The target is a DUF397 domain-containing protein from Actinomycetes.

Target sequence: MATTAKYRPHARGWFTSSRSNNGNQCVEVRFDGDAVLIRDSKYRRNPANRPDEEPVITVTAREWTVFIDSLTERGPATSVLTVHTAEDGHIRLGHGATTLVYTPQEWAAFRAGAIVGEFDRIALPA

Starting minibinder sequence: SSEMEEAKRQLRRSLRYVERSLKEVQQAQQQQQQQQESPEERQERENLLRNPRNQLEQVKDVAEEIGFDPEFMRRIEKLEKALRRQ

A model of the two together, with the target as the first chain:
């Protein structure tokens, strides 16, 4: 009988959709045990930004799966992650007090990746 | 259990993603009909395969842990060999 923990880290650090441009302008995702982290590559491009204040959204693997299913129309639209398209076309991804803002191009690449399965999580059964 | 069945569904979906990704790359290579791949074409291939390689590692780890059926494990092995050739 295997004794593997339910929260197995498997990510090789931050990654992006295969449709993103070299990671310079993209939605960045990291799988870290039961956590999924999301950040904005543009934050680190601005030298005025403080690295210790970088906004990072953190959700559980289950919450992530619900979000991805909703985003790719594989399940009901209930998620702790909120998506709002502003009048200028930018996408605001929200969780709690944290908001990340993406261009339409960044979001389109992320959504395309999600549709083909690039961001799917597999959790070990208990 | 329902958690086990969910894991199996996730495994099957992810393996199909890896299979489709590799097929896409192989079809593009056949359509080129060139003996030599350009640096730009090589970079594009590596970009397209980065995430499938990572997902296959996750699939293999979970499938081995739960003892998934031998046919599924053979599909994983076949994909590992094919990806190493890329």
């Amino acid at each position: 009988m295997a004794t593997t923990a339910k929260y197995r880290p498997h990510a090789r650090g931050w990654f992006t959709s295969s449709r993103s441009n070299n990671g310079n302008q993209c939605v960045e995702v990291r799988f870290d045990g039961d956590a999924v982290l999301i950040r904005d590559s543009k934050y680190r491009r601005n030298p005025a930004n403080r690295p210790d204040e970088e906004p990072v959204i953190t959700v559980t693997a289950r919450e992530w799966t619900v979000f991805i299913d909703s985003l790719t129309e594989r399940g009901p639209a209930t998620s702790v992650l909120t998506v709002h398209t502003a009048e200028d076309g930018h996408i605001r991804l929200g969780h709690g007090a944290t908001t990340l803002v993406y261009t339409p191009q960044e979001w389109a690449a992320f959504r395309a990746g999600a549709i083909v399965g690039e961001f799917d999580r597999i959790a070990l059964p208990a | 259990s329902s958690e086990m069945e969910e894991a199996k569904r996730q495994l099957r979906r992810s393996l199909r993603y890896v299979e489709r990704s590799l097929k896409e790359v192989q079809q593009a290579q056949q359509q080129q009909q060139q003996q030599q791949e350009s640096p730009e074409e090589r970079q594009e291939r590596e970009n397209l395969l980065r995430n499938p390689r990572n997902q296959l590692e996750q699939v293999k780890d979970v499938a081995e842990e739960i003892g998934f059926d031998p046919e599924f494990m053979r599909r994983i092995e076949k994909l590992e060999k094919a990806l190493r050739r890329q």

Structures and outcomes alike are computed rather than measured, with each effect drawn from comparing predicted interfaces.

Predicted affinity for the target after the binder substitutions E3F, N51S and V62Y is greatly reduced. In the starting design, E3 on helix 1 and N51 on helix 2 hydrogen-bond to the backbone of target A126 and T16, respectively, while V62 on helix 2 rests against target I122 and L124. The variant cannot be placed reliably, so no single substitution can be blamed. The starting design remains the current lead.

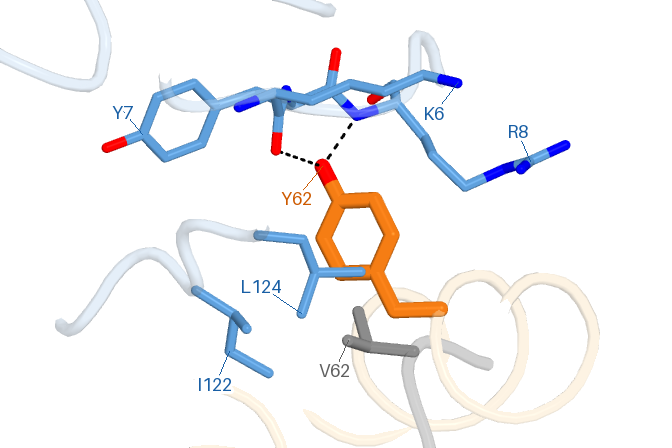
V62Y is shown with the old side chain in gray, the new one in orange, and target residues, including Y7, I122 and L124, in blue. Dashes in these pictures mark polar contacts in a single prediction; the text follows the consensus of the predictions, so the two can differ.

With L48F, E57N and V59I in place, predicted binding falls steeply. The original residues, all on helix 2, only graze target S18, R12 and I122, respectively. Such light contacts do not explain why the variant has no dependable docked position.

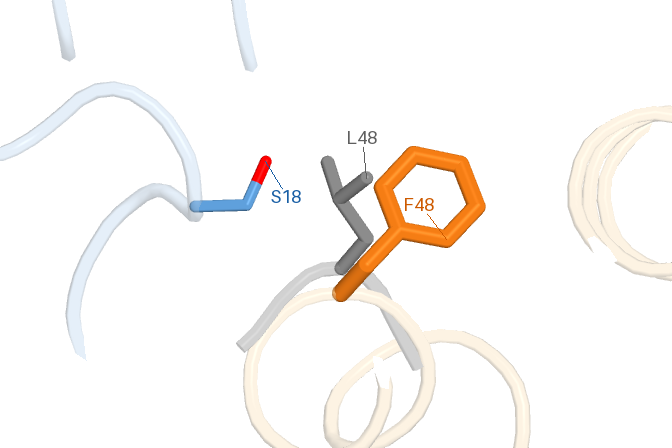
L48F is shown with target S18.

In the Y17K, Q55R and V62I variant, modelled recognition of the target is much poorer. Y17 on helix 1 had covered target V116, G117 and E118, while Q55 on helix 2 had hydrogen-bonded to the backbone of target G117 and D120. Long, positively charged side chains may fit this stretch badly, but the new arrangement is uncertain, and V62I could also contribute.

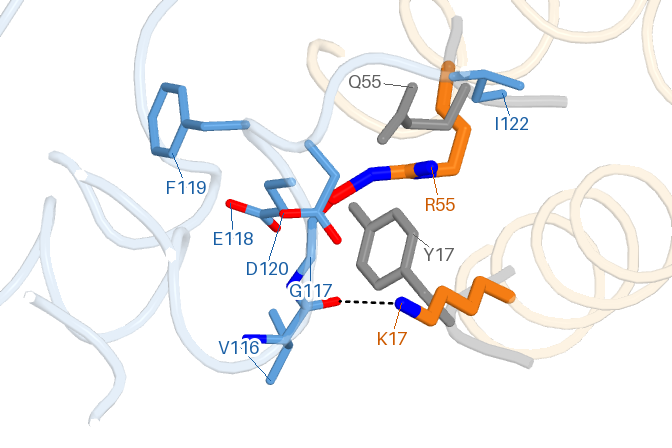
Q55R and Y17K are shown with target V116 through D120 and I122.

Expected affinity after A7D, E57R and D61I is sharply reduced, and no credible complex emerges. In the current lead, A7 on helix 1 sits against target P125, and D61 on helix 2 against target R8. Burying an aspartate beside a nonpolar proline ring is plausibly costly, as is removing a negative charge near arginine, though this design cannot separate the effects.

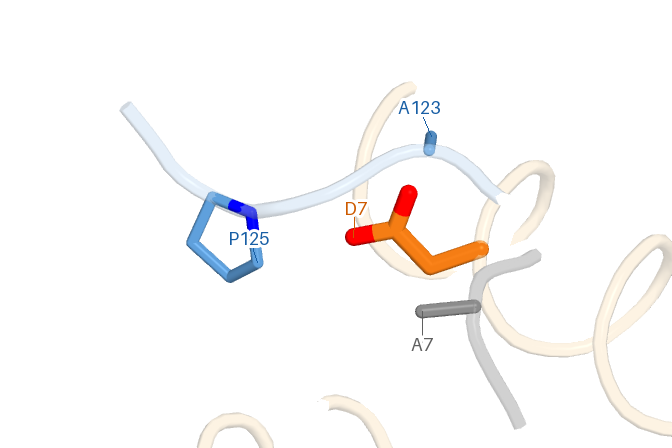
A7D is shown with target A123 and P125.

With R13A, Q58E and E65D in place, computed binding falls. On helix 1, A13 gives up the arginine's salt bridge to target D120. On helix 2, E58 still touches target I122 but loses the hydrogen bond to its backbone, perhaps because a carboxylate cannot donate one as an amide can. The shorter D65 loses the salt bridge to target R8 and hardly reaches target L124. Any of these losses could matter.

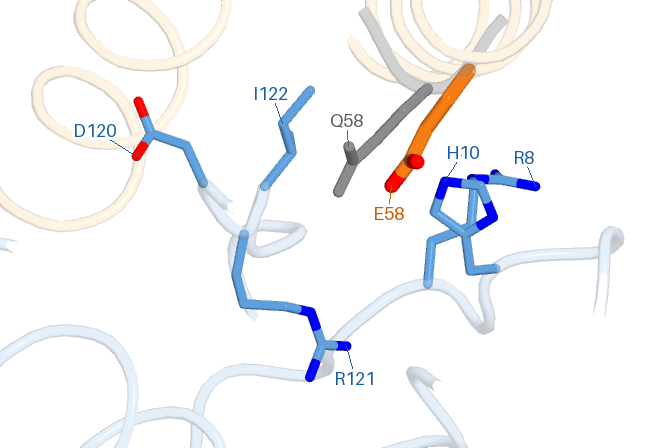
Q58E is shown with target R8, H10 and D120 through I122.

In the E65R variant, predicted recognition is better. Reversing the charge removes the salt bridge to target R8, yet the arginine keeps the packing against target L124, and binder Q55 gains a hydrogen bond to the backbone of target E118. The salt bridge thus appears dispensable, and a side chain long enough to lie against the leucine may matter more. E65R is carried forward in the current lead.

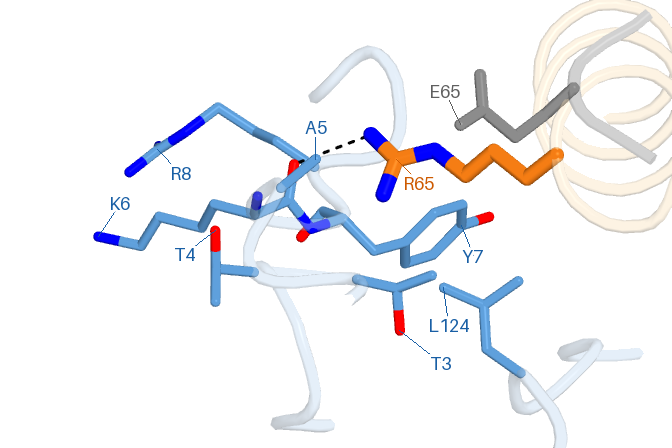
E65R is shown with target T3 through R8 and L124.

Modelled affinity after E3W is greatly reduced. In the current lead, binder E3 forms a salt bridge with target R62 and a hydrogen bond to the backbone of target A126. Tryptophan keeps only the contact with target P125, and binder M4 and A7 both come off that proline. The bulky ring seems to cost the start of helix 1 its polar anchoring and its close fit.

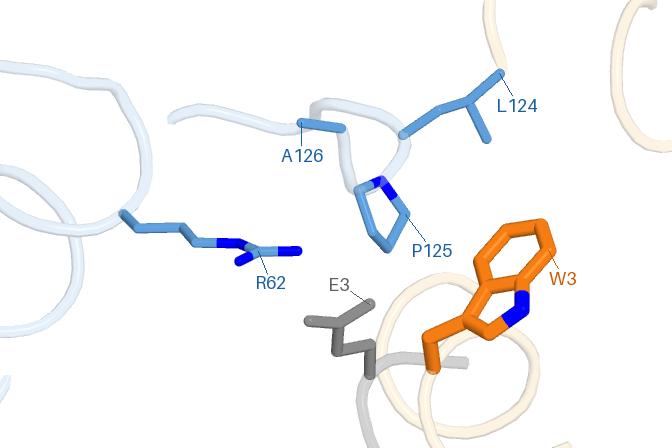
E3W is shown with target R62, L124, P125 and A126.

With E44Y, Q55N and R65A in place, expected binding drops a long way. Position 44 on helix 2 has no lasting target contact before or after. N55, one methylene shorter than glutamine, trades hydrogen bonds to the backbone of target E118 and D120 for bonds to target R12 and the G117 backbone. A65 scarcely reaches target L124, and binder Q58 loses its packing against target I122. Lost reach at 55, 65 or both is a reasonable explanation.

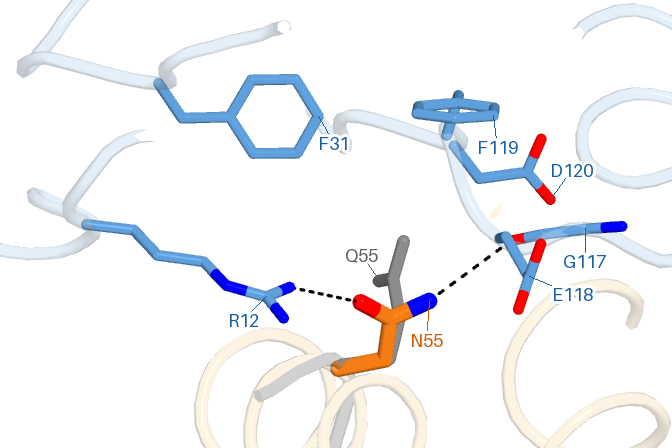
Q55N is shown with target R12, F31 and G117 through D120.

In the Y17D variant, computed recognition is far poorer, and the binder has no trustworthy placement. The tyrosine had offered a broad face to target V116, G117 and E118. Aspartate removes that surface and would bring negative charge close to target E118. Because this substitution stands alone, it marks position 17 as important, probably for its aromatic ring.

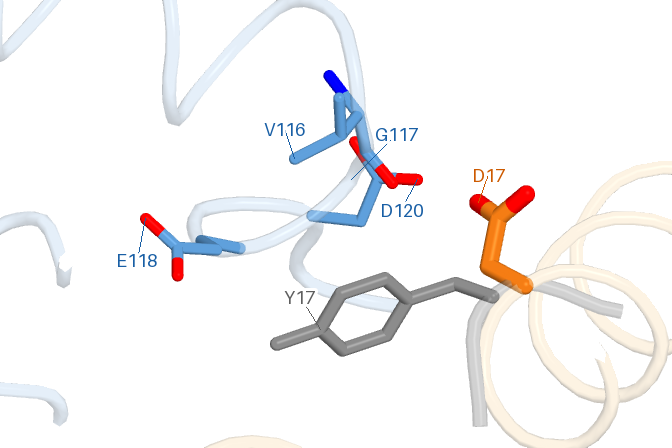
Y17D, laid onto the earlier design's pose, is shown with target V116, G117, E118 and D120.

Predicted affinity after R65W is improved. Tryptophan keeps the contact with target L124 and adds one with target T4, touching both ends of the target chain. Position 65 evidently needs no charge of either sign, and the progression from glutamate through arginine to tryptophan suggests that it rewards packing surface. The W65 design becomes the current lead.

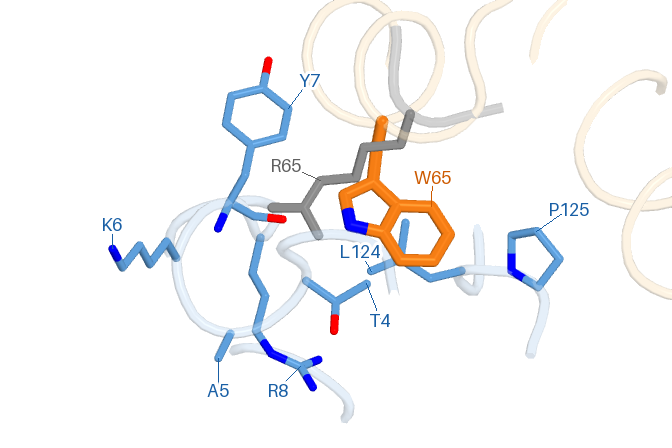
R65W is shown with target T4 through R8, L124 and P125.

With L11F in place, modelled binding stays about level. Either side chain at this helix 1 position lies against target I122. Elsewhere, binder Q10 and R20 gain hydrogen bonds to the target backbone, and binder R13 gains a salt bridge to target D69, while some contacts with target P125 and A126 disappear. Gains and losses appear to cancel, and the current lead keeps L11.

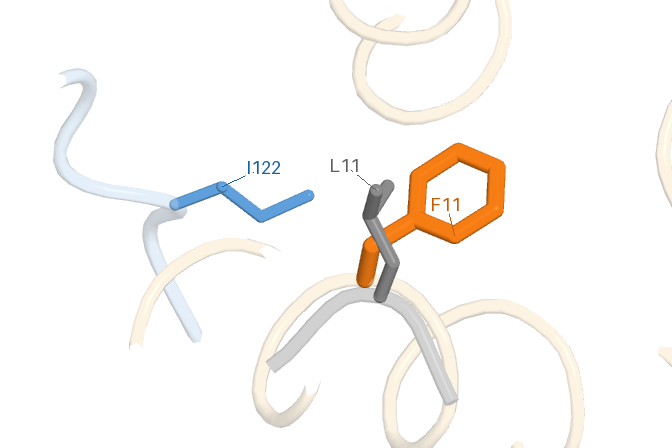
L11F is shown with target I122.

In the E57L variant, predicted recognition is essentially intact. Binder E57 forms a salt bridge with target R12 in the current lead, whereas leucine merely brushes target H10. Binder Q55 also loses its bond to the backbone of target E118. Neither interaction seems essential; salt bridges often contribute little when water can solvate the charges instead. The substitution is not kept.

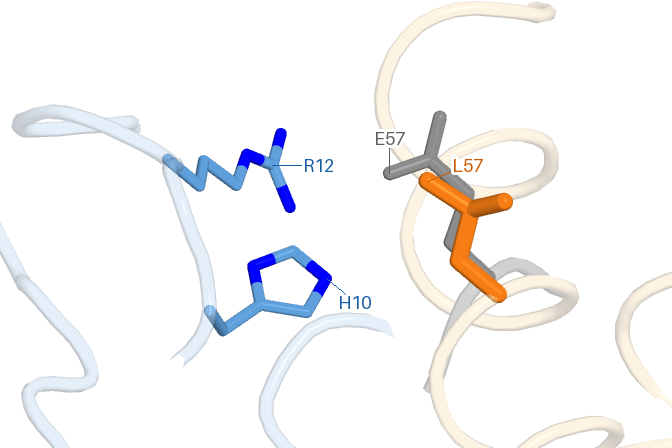
E57L is shown with target H10 and R12.

Computed affinity after N51V is severely reduced, leaving no well-defined complex. Binder N51 had hydrogen-bonded to the backbone of target T16 while touching target E118, linking loops far apart in sequence. Valine's side chain cannot form that bond, and its branching is less comfortable in a helix. A polar group with suitable reach is probably needed here.

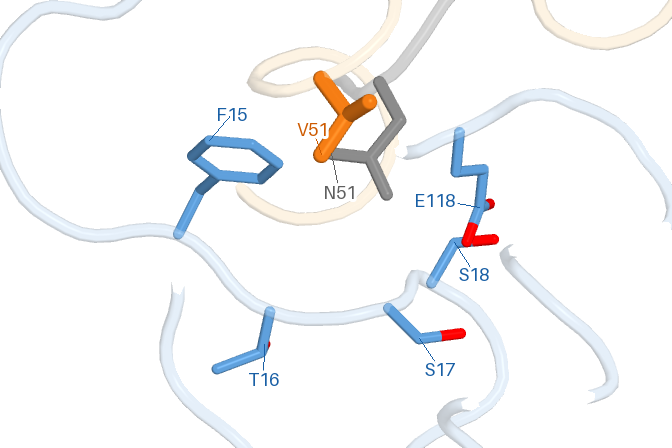
N51V is shown with target F15 through S18 and E118.

With A7Y, R13L and E64N in place, expected binding falls heavily. Binder E64 has no persistent target contact, so suspicion rests on helix 1: tyrosine may be too large for the space between position 7 and target P125, and leucine cannot replace the salt bridge from binder R13 to target D120. The variant's placement is too uncertain to test either idea.

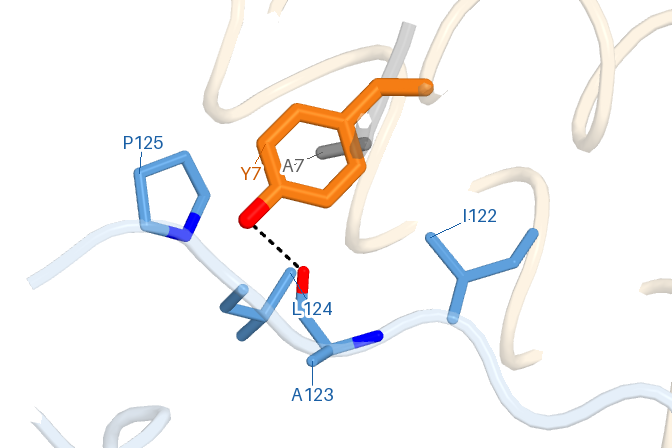
A7Y is shown with target I122 through P125.

In the Q58M variant, modelled recognition is much poorer. In the current lead, binder Q58 hydrogen-bonds to target R121 and to the backbone of target D120 and I122. Methionine, similar in size, nestles against these residues and target H10 but makes none of the bonds, and binder Q55 loses its bond to target E118. Filling the space is apparently insufficient, perhaps because the loop's polar groups are covered without being given a partner.

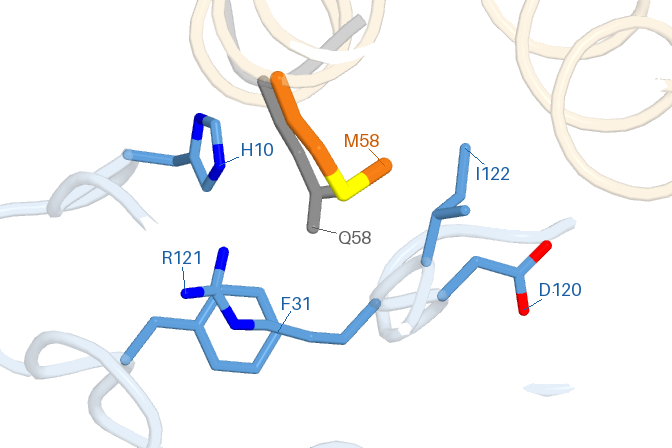
Q58M is shown with target H10, F31 and D120 through I122.

Predicted affinity after M4E is reduced. The methionine near the start of helix 1 had leaned on target P125, whereas glutamate finds no stable partner. Binder A7 and I66 also lose that proline, and binder E3 loses its bond to target A126. A charge here seems to loosen the nonpolar cluster around the target's tail.

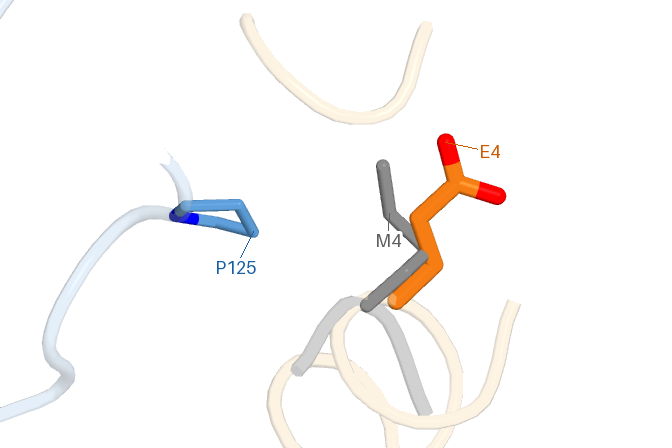
M4E is shown with target P125.

With Q10W, Y17K and E57H in place, computed binding falls sharply, and no reliable binding mode is found. Previously, Q10 on helix 1 touched target I122, Y17 covered target V116 and E118, and E57 paired with target R12. Losing the ring at 17 fits the result for Y17D, although the other substitutions may share responsibility.

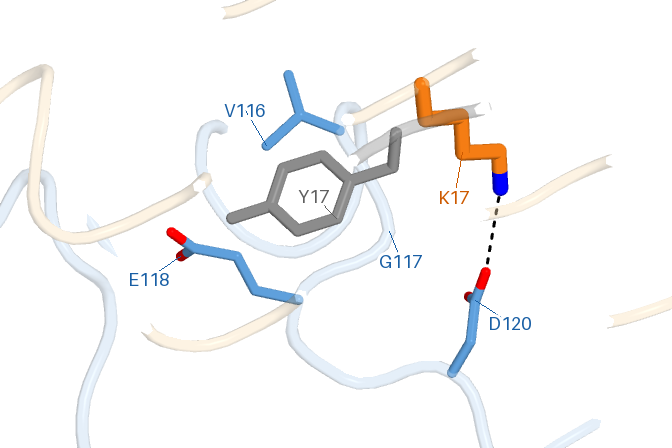
Y17K is shown with target V116, G117, E118 and D120.

In the A7V, Y17F and N54R variant, predicted recognition is better. V7 keeps the contact with target P125, and F17 covers target V116 through E118 without a hydroxyl. On helix 2, R54 exchanges the asparagine's hydrogen bond to target R12 for packing against target A11 and F15. Nearby, binder N47 and R50 gain hydrogen bonds to target S18 and T16, respectively. Binder E3 and Q55 lose their bonds to target A126 and E118, and binder M4 leaves target P125. The gains may outweigh these losses, but no substitution can be credited alone. All three enter the current lead.

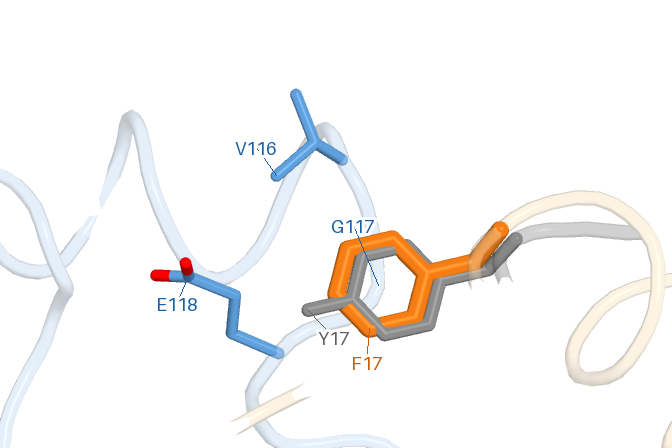
Y17F is shown with target V116, G117 and E118.

This design is the best overall. It differs from the start by A7V, Y17F, N54R and E65W, has a confidently modelled interface, and is predicted to bind far better.

Final sequence: SSEMEEVKRQLRRSLRFVERSLKEVQQAQQQQQQQQESPEERQERENLLRNPRRQLEQVKDVAEWIGFDPEFMRRIEKLEKALRRQ

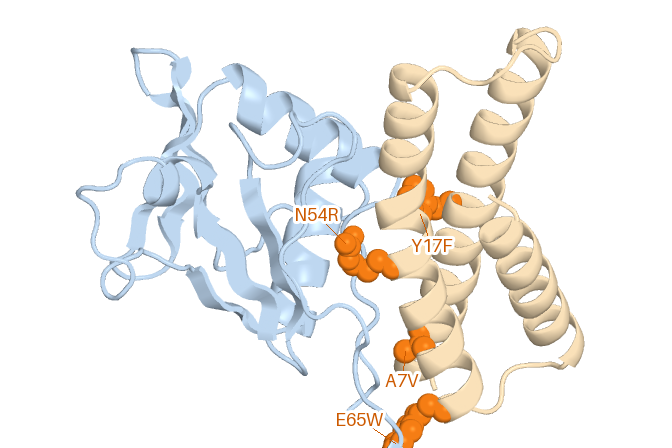
The whole final complex is shown with the target in pale blue, the binder in pale orange, and side chains that differ from the start as orange spheres.

The predictions favor a binder whose helices 1 and 2 follow the target's C-terminal stretch, V116 to A126, while helix 2 also meets the N-terminal region from Y7 to S18. At the center, they favor amides that hydrogen-bond to loop backbone: binder N51 to target T16, Q58 to target D120 and I122, and, less certainly, Q55 to target D120. Binder N47, R50 and R54 extend the interface over target A11 and F15 to S18, and binder R13 pairs with target D120, though none of these is tested alone.

Around that polar center, the predictions favor fitted packing: an aromatic ring at binder position 17, a large side chain such as tryptophan at 65 against target L124, and a small nonpolar residue at 7 against target P125. Binder Q10, L11 and V62 surround target I122. There is some latitude at position 11, which accepts phenylalanine, and at 57, which accepts leucine.

The clearest things to avoid, according to the single substitutions, are nonpolar replacements for the amides at 51 and 58, acidic residues at 4 and 17, and a bulky ring in place of E3. Shortening the side chains at 55 and 65, or putting charge or a large ring at 7, also looks unfavorable, but that evidence comes only from combined substitutions.